# Minibinder mutations against a TIGR00295 family protein

The target is a TIGR00295 family protein from the TACK group.

Target sequence: MKEYIRILREEGCDDSLIEHSIAVLGLSVYIASRAILNGHDIDLDLIVAGALLHDIGRSKTHSVKHGYVGAQIIRERGLGEKIALIAERHVGAGLSANEAKMLGLPVKDYIPQTLEEKIVCYADKLVFRKRIVTIKDVIEYFKRELGENHPAVNRFIELDIEIRKLIGGKAII

Starting binder: MLSLDSESFRELLKWIVKQFEEYFRRGADDDDDDPDFARKHGKKSVDISLEFLERIFDGYEEFLRRRR

A model of the two together, with the target as the first chain:
Amino acid sequence: MKEYIRILREEGCDDSLIEHSIAVLGLSVYIASRAILNGHDIDLDLIVAGALLHDIGRSKTHSVKHGYVGAQIIRERGLGEKIALIAERHVGAGLSANEAKMLGLPVKDYIPQTLEEKIVCYADKLVFRKRIVTIKDVIEYFKRELGENHPAVNRFIELDIEIRKLIGGKAII
Amino acid sequence: MLSLDSESFRELLKWIVKQFEEYFRRGADDDDDDPDFARKHGKKSVDISLEFLERIFDGYEEFLRRRR
């Protein structure tokens, strides 16, 4: 934990970003713990690293590109591809290749694939700064920011269904 | 990377889950002690505090130490 926080500070991340990443770590560990207890194979060390570093790209950009940029920083530091992919695939409820094209990113899918990637992405949406919000709050936020029928709305709903199956219930009451 | 037997690891995870569930319950409830910091101070939210997370990770490190 302390090593990853040091890395965030070395890249110029401010206290607000670090507080957010710590809150996402807390919720990610909670969800991962419930999933492991429910019989799923999850790498907690990867969850810790991925949750703490997921927003490291905000040291360079405030745009939707921060996931892509963060993955590059993680790779350049030699921290491993699994951690890099958590950061790369966490923006929105993931980004499709078409959405990436529209946003000026390299054209490919940026959708969470592994359980660790899905857990961190999901936890990140449920944490506004350091505060836990509801599923309804997240859906309303996506609809307001992206449009009522934007694919990310349904993609988040599907992610929520998948996480709830993983843990045998709701992440937040 | 921990070298834990599977029963000890599950006990740690159960403890972690219990800490979070109790924390969320206090944040959602309007009880006499009012552990809902946001409601008590005029806010309508449940925050994941650094103090709470430090307690969780201190408990995790103590568990690791005793496992030796």

None of these binders was made or assayed, so every structure and binding effect described here is a computed prediction.

## The binder's N-terminus and helices

The first mutant, M1→R, changed the binder's opening residue, which had no consistent contact with the target. Predicted binding was unchanged, and the starting design was kept. The arginine only grazed target D45, while binder F37 gained contact with target R131.

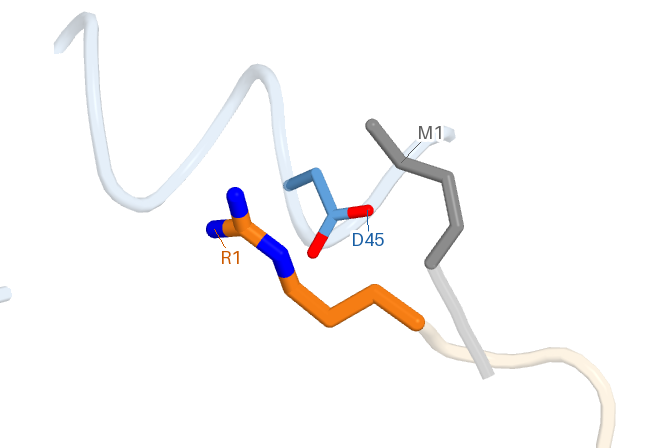
M1→R near target D45, with the old side chain in gray, the new one in orange and target residues in blue. Each close-up shows one of several predicted models, with close polar atoms joined by dashes; some don't hold up in repeat predictions, and the text doesn't count them.

F9→L + K14→E altered first-helix residues that had rested against target L44 and L37, respectively. The pair was predicted to be tolerated but was not adopted. L9 lost its hold on the target, and binder I48 lost a backbone hydrogen bond to target K130. E14 still touched L37, suggesting that charge mattered little there.

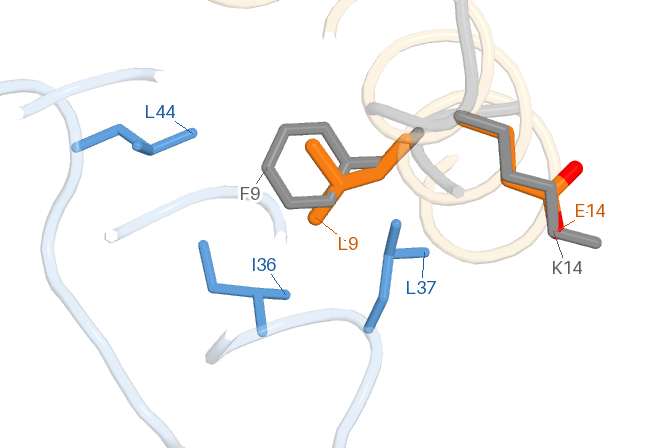
F9→L + K14→E with target I36, L37 and L44.

F20→Q replaced a first-helix ring that lay against target G26 and Y30. This was predicted to be damaging, and the mutant could not be placed reliably on the target. Glycine leaves room on a helix surface, and a flexible, polar glutamine probably covered that space poorly.

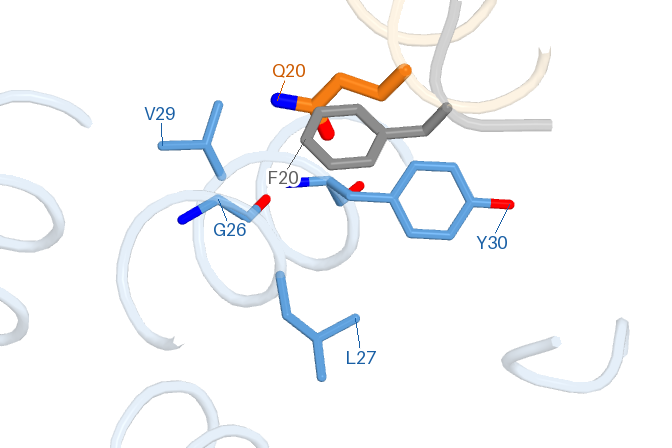
F20→Q with target G26, L27, V29 and Y30.

M1→F + L53→A changed the free N-terminus and a second-helix leucine that touched target I22 and G26. The combination was predicted to be neutral and was set aside. F1 reached target D45, while A53 only brushed I22. Position 53 may not have needed leucine's bulk, although F1 could have masked a loss.

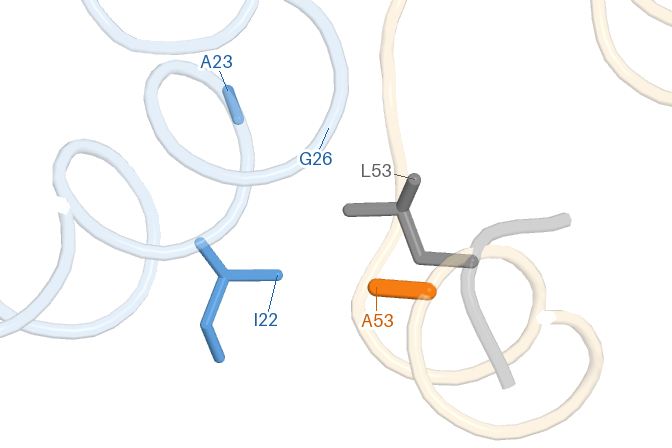
L53→A with target I22, A23 and G26.

M1→V put a branched side chain at the same unengaged terminus, and predicted binding stayed level. Valine made no lasting contact either, though binder S45 gained a hydrogen bond to target R131. Position 1 appeared to contribute little, and methionine stayed.

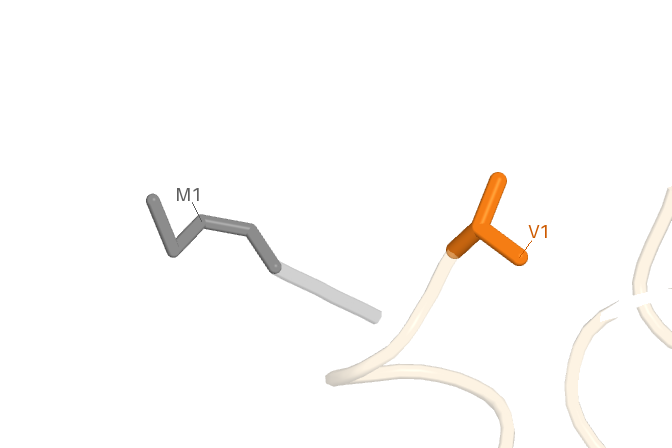
M1→V, with the old binder laid onto the new pose and no target residue close enough to draw.

## Position 48 in the binder loop

F9→L + I48→E combined the first-helix change opposite target L44 with one in the loop. I48 had nestled against target A23, L27 and I132, with its backbone hydrogen-bonded to K130. The mutant underperformed in silico and had no dependable binding mode. Since F9→L had been tolerated in another pairing, the glutamate was the likelier cause.

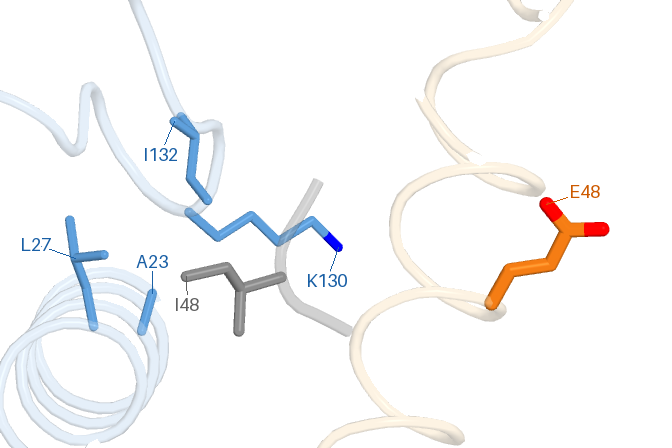
I48→E with target A23, L27, K130 and I132, the mutant laid onto the earlier design's pose.

I48→E alone changed the side chain in that same nonpolar pocket. It was predicted to be deleterious, again leaving the placement uncertain. The glutamate was therefore sufficient for the loss, probably because burying a carboxylate among hydrocarbon side chains costs it favorable contact with water.

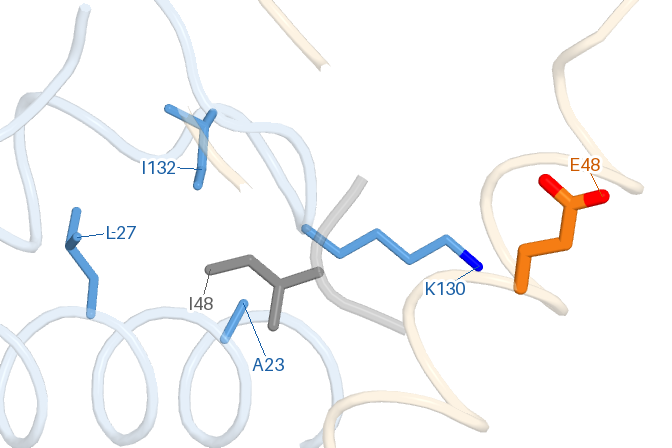
The single mutation I48→E with target A23, L27, K130 and I132, laid onto the earlier design's pose.

I48→L exchanged the isoleucine facing target A23, L27 and I132 for its isomer. Predicted binding improved, and this became the best design so far. L48 kept A23, I132 and the backbone bond to K130 but let go of L27. Elsewhere, binder I16 reached target V29, and binder F57 reached G26 and V29, while binder L53 left G26. Leucine's different branching may have let the helices settle more closely while keeping the pocket nonpolar.

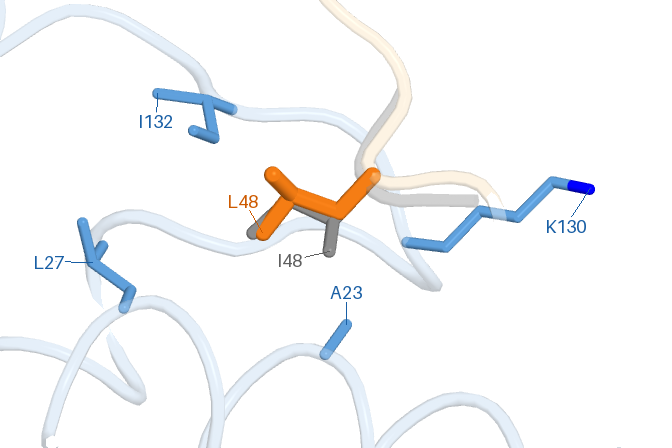
I48→L with target A23, L27, K130 and I132.

## The binder surface near target L37 and I173

L13→F, made on the L48 design, enlarged a first-helix residue seated against target S33, I36 and L37. Predicted binding was sharply reduced. The ring kept those partners and added target L44, but binder I16 lost V29, V17 lost Y30 and F57 lost G26, with other contacts forming instead. The extra bulk may have shifted the helices out of their better fit, so a longer reach did not help.

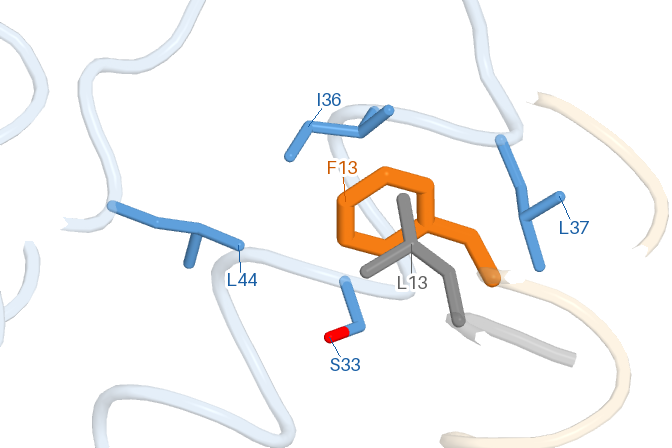
L13→F with target S33, I36, L37 and L44.

L13→E introduced a charge into the same patch of target S33, I36 and L37. It was predicted to be severely damaging, and no credible complex emerged. Together, the two substitutions suggested that this site required both nonpolar chemistry and roughly leucine's size.

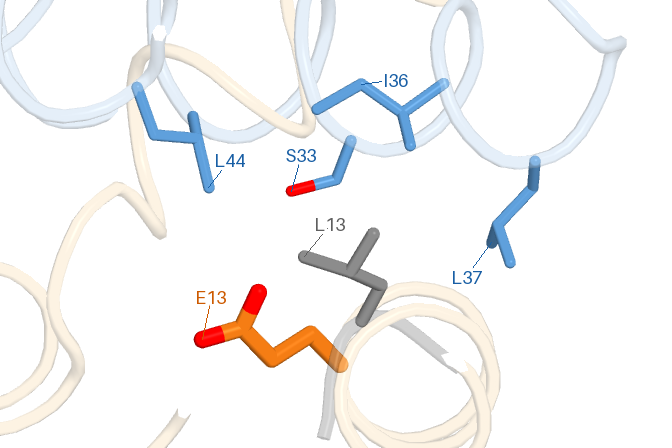
L13→E with target S33, I36, L37 and L44, the mutant laid onto the earlier design's pose.

K14→Q + K44→M replaced binder lysines that touched target L37 from the first helix and I173 from the loop. The pair was predicted to be neutral and was not carried forward. Both new residues kept those partners, although binder D47 lost its salt bridge to target R131. The lysines had probably made contact through their hydrocarbon stems, which other side chains could imitate.

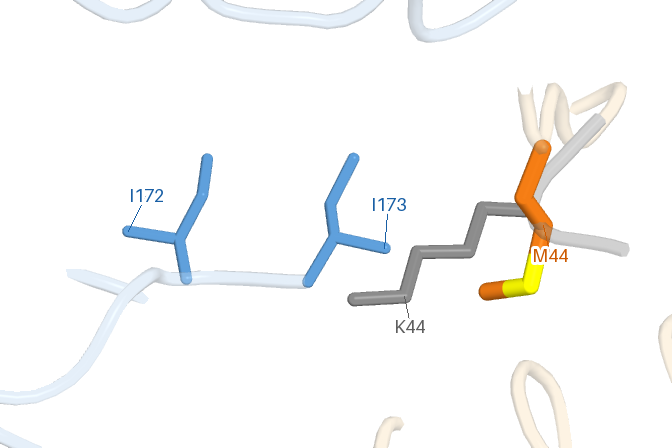
K44→M with target I172 and I173.

## Both binder helices along the target's I22–L37 stretch

F57→L shrank a second-helix residue that spanned target M1, L25, G26 and V29. The mutant underperformed the best design so far in silico. The binder adopted a different pose, in which L57 had no persistent target contact. Leucine may have been too short to bridge this nonpolar patch.

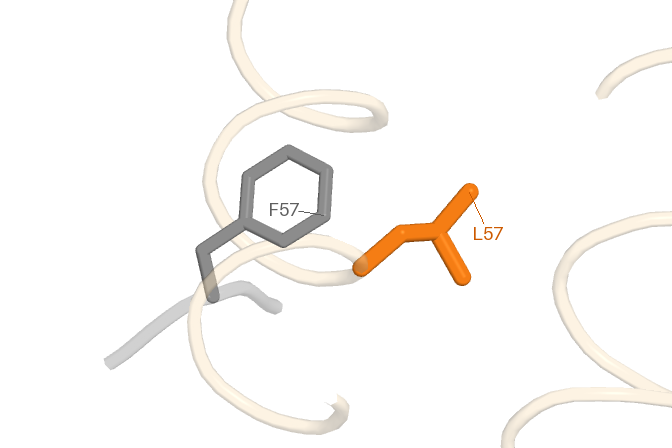
F57→L, with the old binder laid onto the new pose and no target residue close enough to draw.

I16→S changed a first-helix residue that leaned on target V29. Predicted binding was reduced. Serine made only glancing contact with target S33, and binder Y60 lost its hydrogen bond to target D45. A new hydrogen bond from binder E21 to target Y30 evidently did not compensate, perhaps because the small polar serine left V29 uncovered.

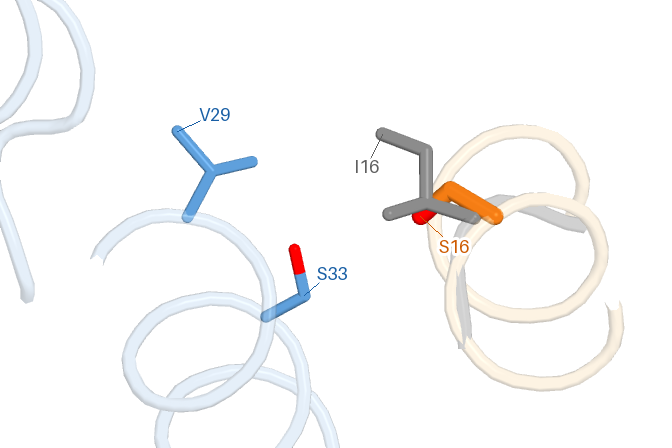
I16→S with target V29 and S33.

K14→A trimmed the binder lysine beside target L37. It was predicted to be tolerated, with no gain to carry forward. Alanine scarcely reached L37, and binder F24 picked up target I173. As with glutamate and glutamine, the result suggested that position 14 was peripheral.

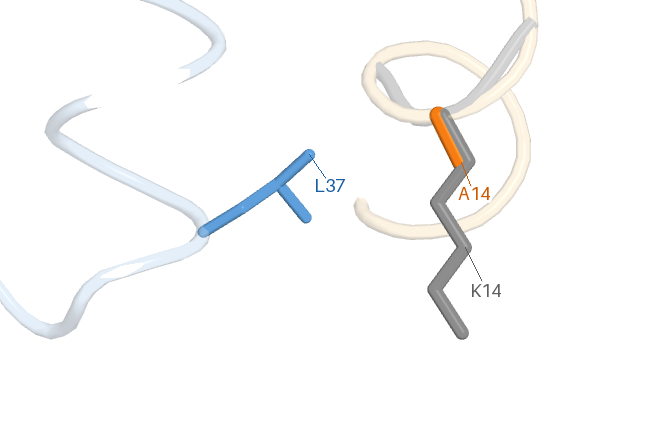
K14→A with target L37.

L4→T + F57→M changed a first-helix residue with no regular target contact and the ring lying across target M1, L25, G26 and V29. The pair was predicted to be advantageous and became the best design so far. T4 stayed clear of the target, while M57 kept M1 and L25 and traded G26 and V29 for target V48. Binder F9, F24 and L53 gained target I36, I173 and A23, respectively. Methionine's long, flexible chain may have supplied reach that leucine lacked, but neither mutation was tried alone, so the gain could not be assigned to either.

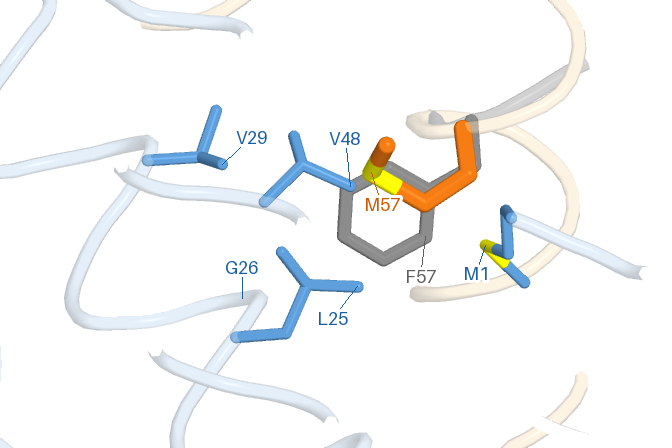
F57→M with target M1, L25, G26, V29 and V48.

F20→L, made on this updated design, replaced the ring over target G26 and Y30 with an aliphatic side chain. Predicted binding fell steeply. L20 touched V29 and Y30 but no longer G26. Binder F9 and I16 lost target L44 and V29, and binder V46 lost its backbone hydrogen bond to target I132. With glutamine also unfavorable, this site seemed to need a broad, flat ring, beyond simple hydrophobicity.

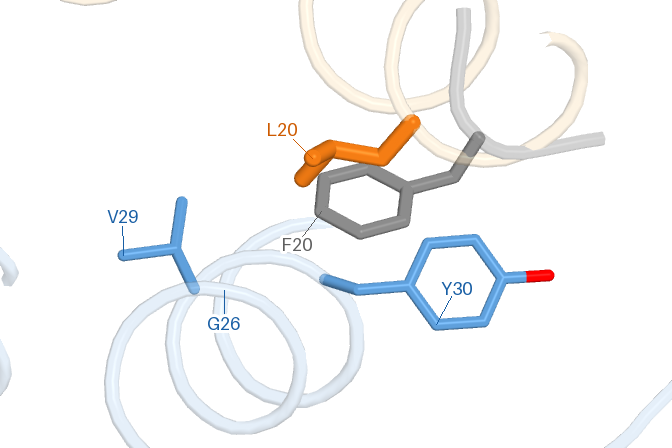
F20→L with target G26, V29 and Y30.

L53→V shortened the second-helix residue that by then touched target I22 and A23. It outperformed the best design so far in silico and was adopted. V53 contacted I22, L25 and G26, while binder L48 regained target L27 and binder D47 reached target K130. Valine's compact branches plausibly allowed a closer approach while preserving contact that alanine had largely given up.

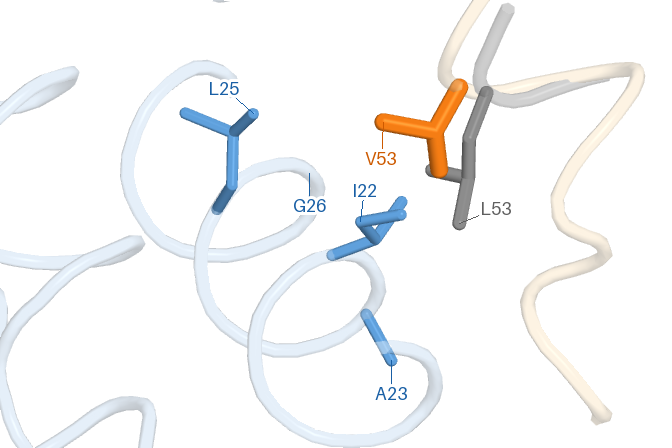
L53→V with target I22, A23, L25 and G26.

## The resulting design

The best design overall carried L4→T + I48→L + L53→V + F57→M. Its predicted binding was greatly improved over the start, and its interface was modelled with confidence.

Final binder: MLSTDSESFRELLKWIVKQFEEYFRRGADDDDDDPDFARKHGKKSVDLSLEFVERIMDGYEEFLRRRR

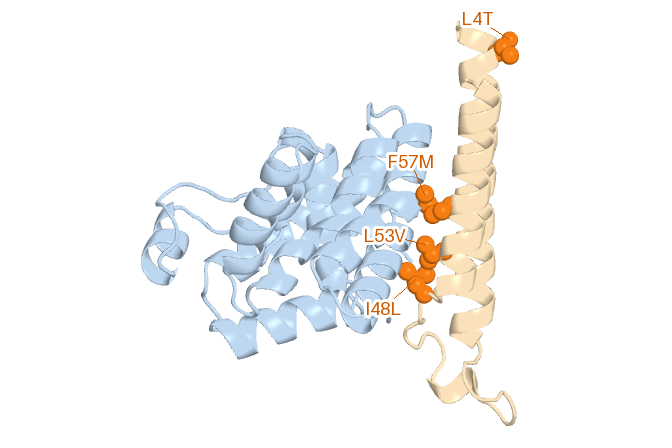
The final complex, with the target in pale blue, the binder in pale orange and the side chains that differ from the start as orange spheres.

## What the target wants from a binder

The predictions favored closely fitted nonpolar side chains along the target's I22–L37 stretch. On the binder's first helix, that meant leucine at 13 against target S33, I36 and L37, isoleucine at 16 against V29, and phenylalanine at 20 over G26 and Y30. On the second helix, they favored compact valine at 53 and a long nonpolar residue at 57, where methionine was retained alongside T4.

In the binder loop, leucine was preferred at 48, against target A23, L27 and I132. The final model also joined the backbones of binder V46 and L48 to target I132 and K130, with a salt bridge from binder D47 to target R131, though these bonds were not probed individually.

Binder positions 1 and 14 were permissive, and changes at 9 and 44 were tolerated in pairs. The predictions argued against charge at 13 or 48, extra bulk at 13, a small polar residue at 16, loss of the ring at 20, and leucine at 57.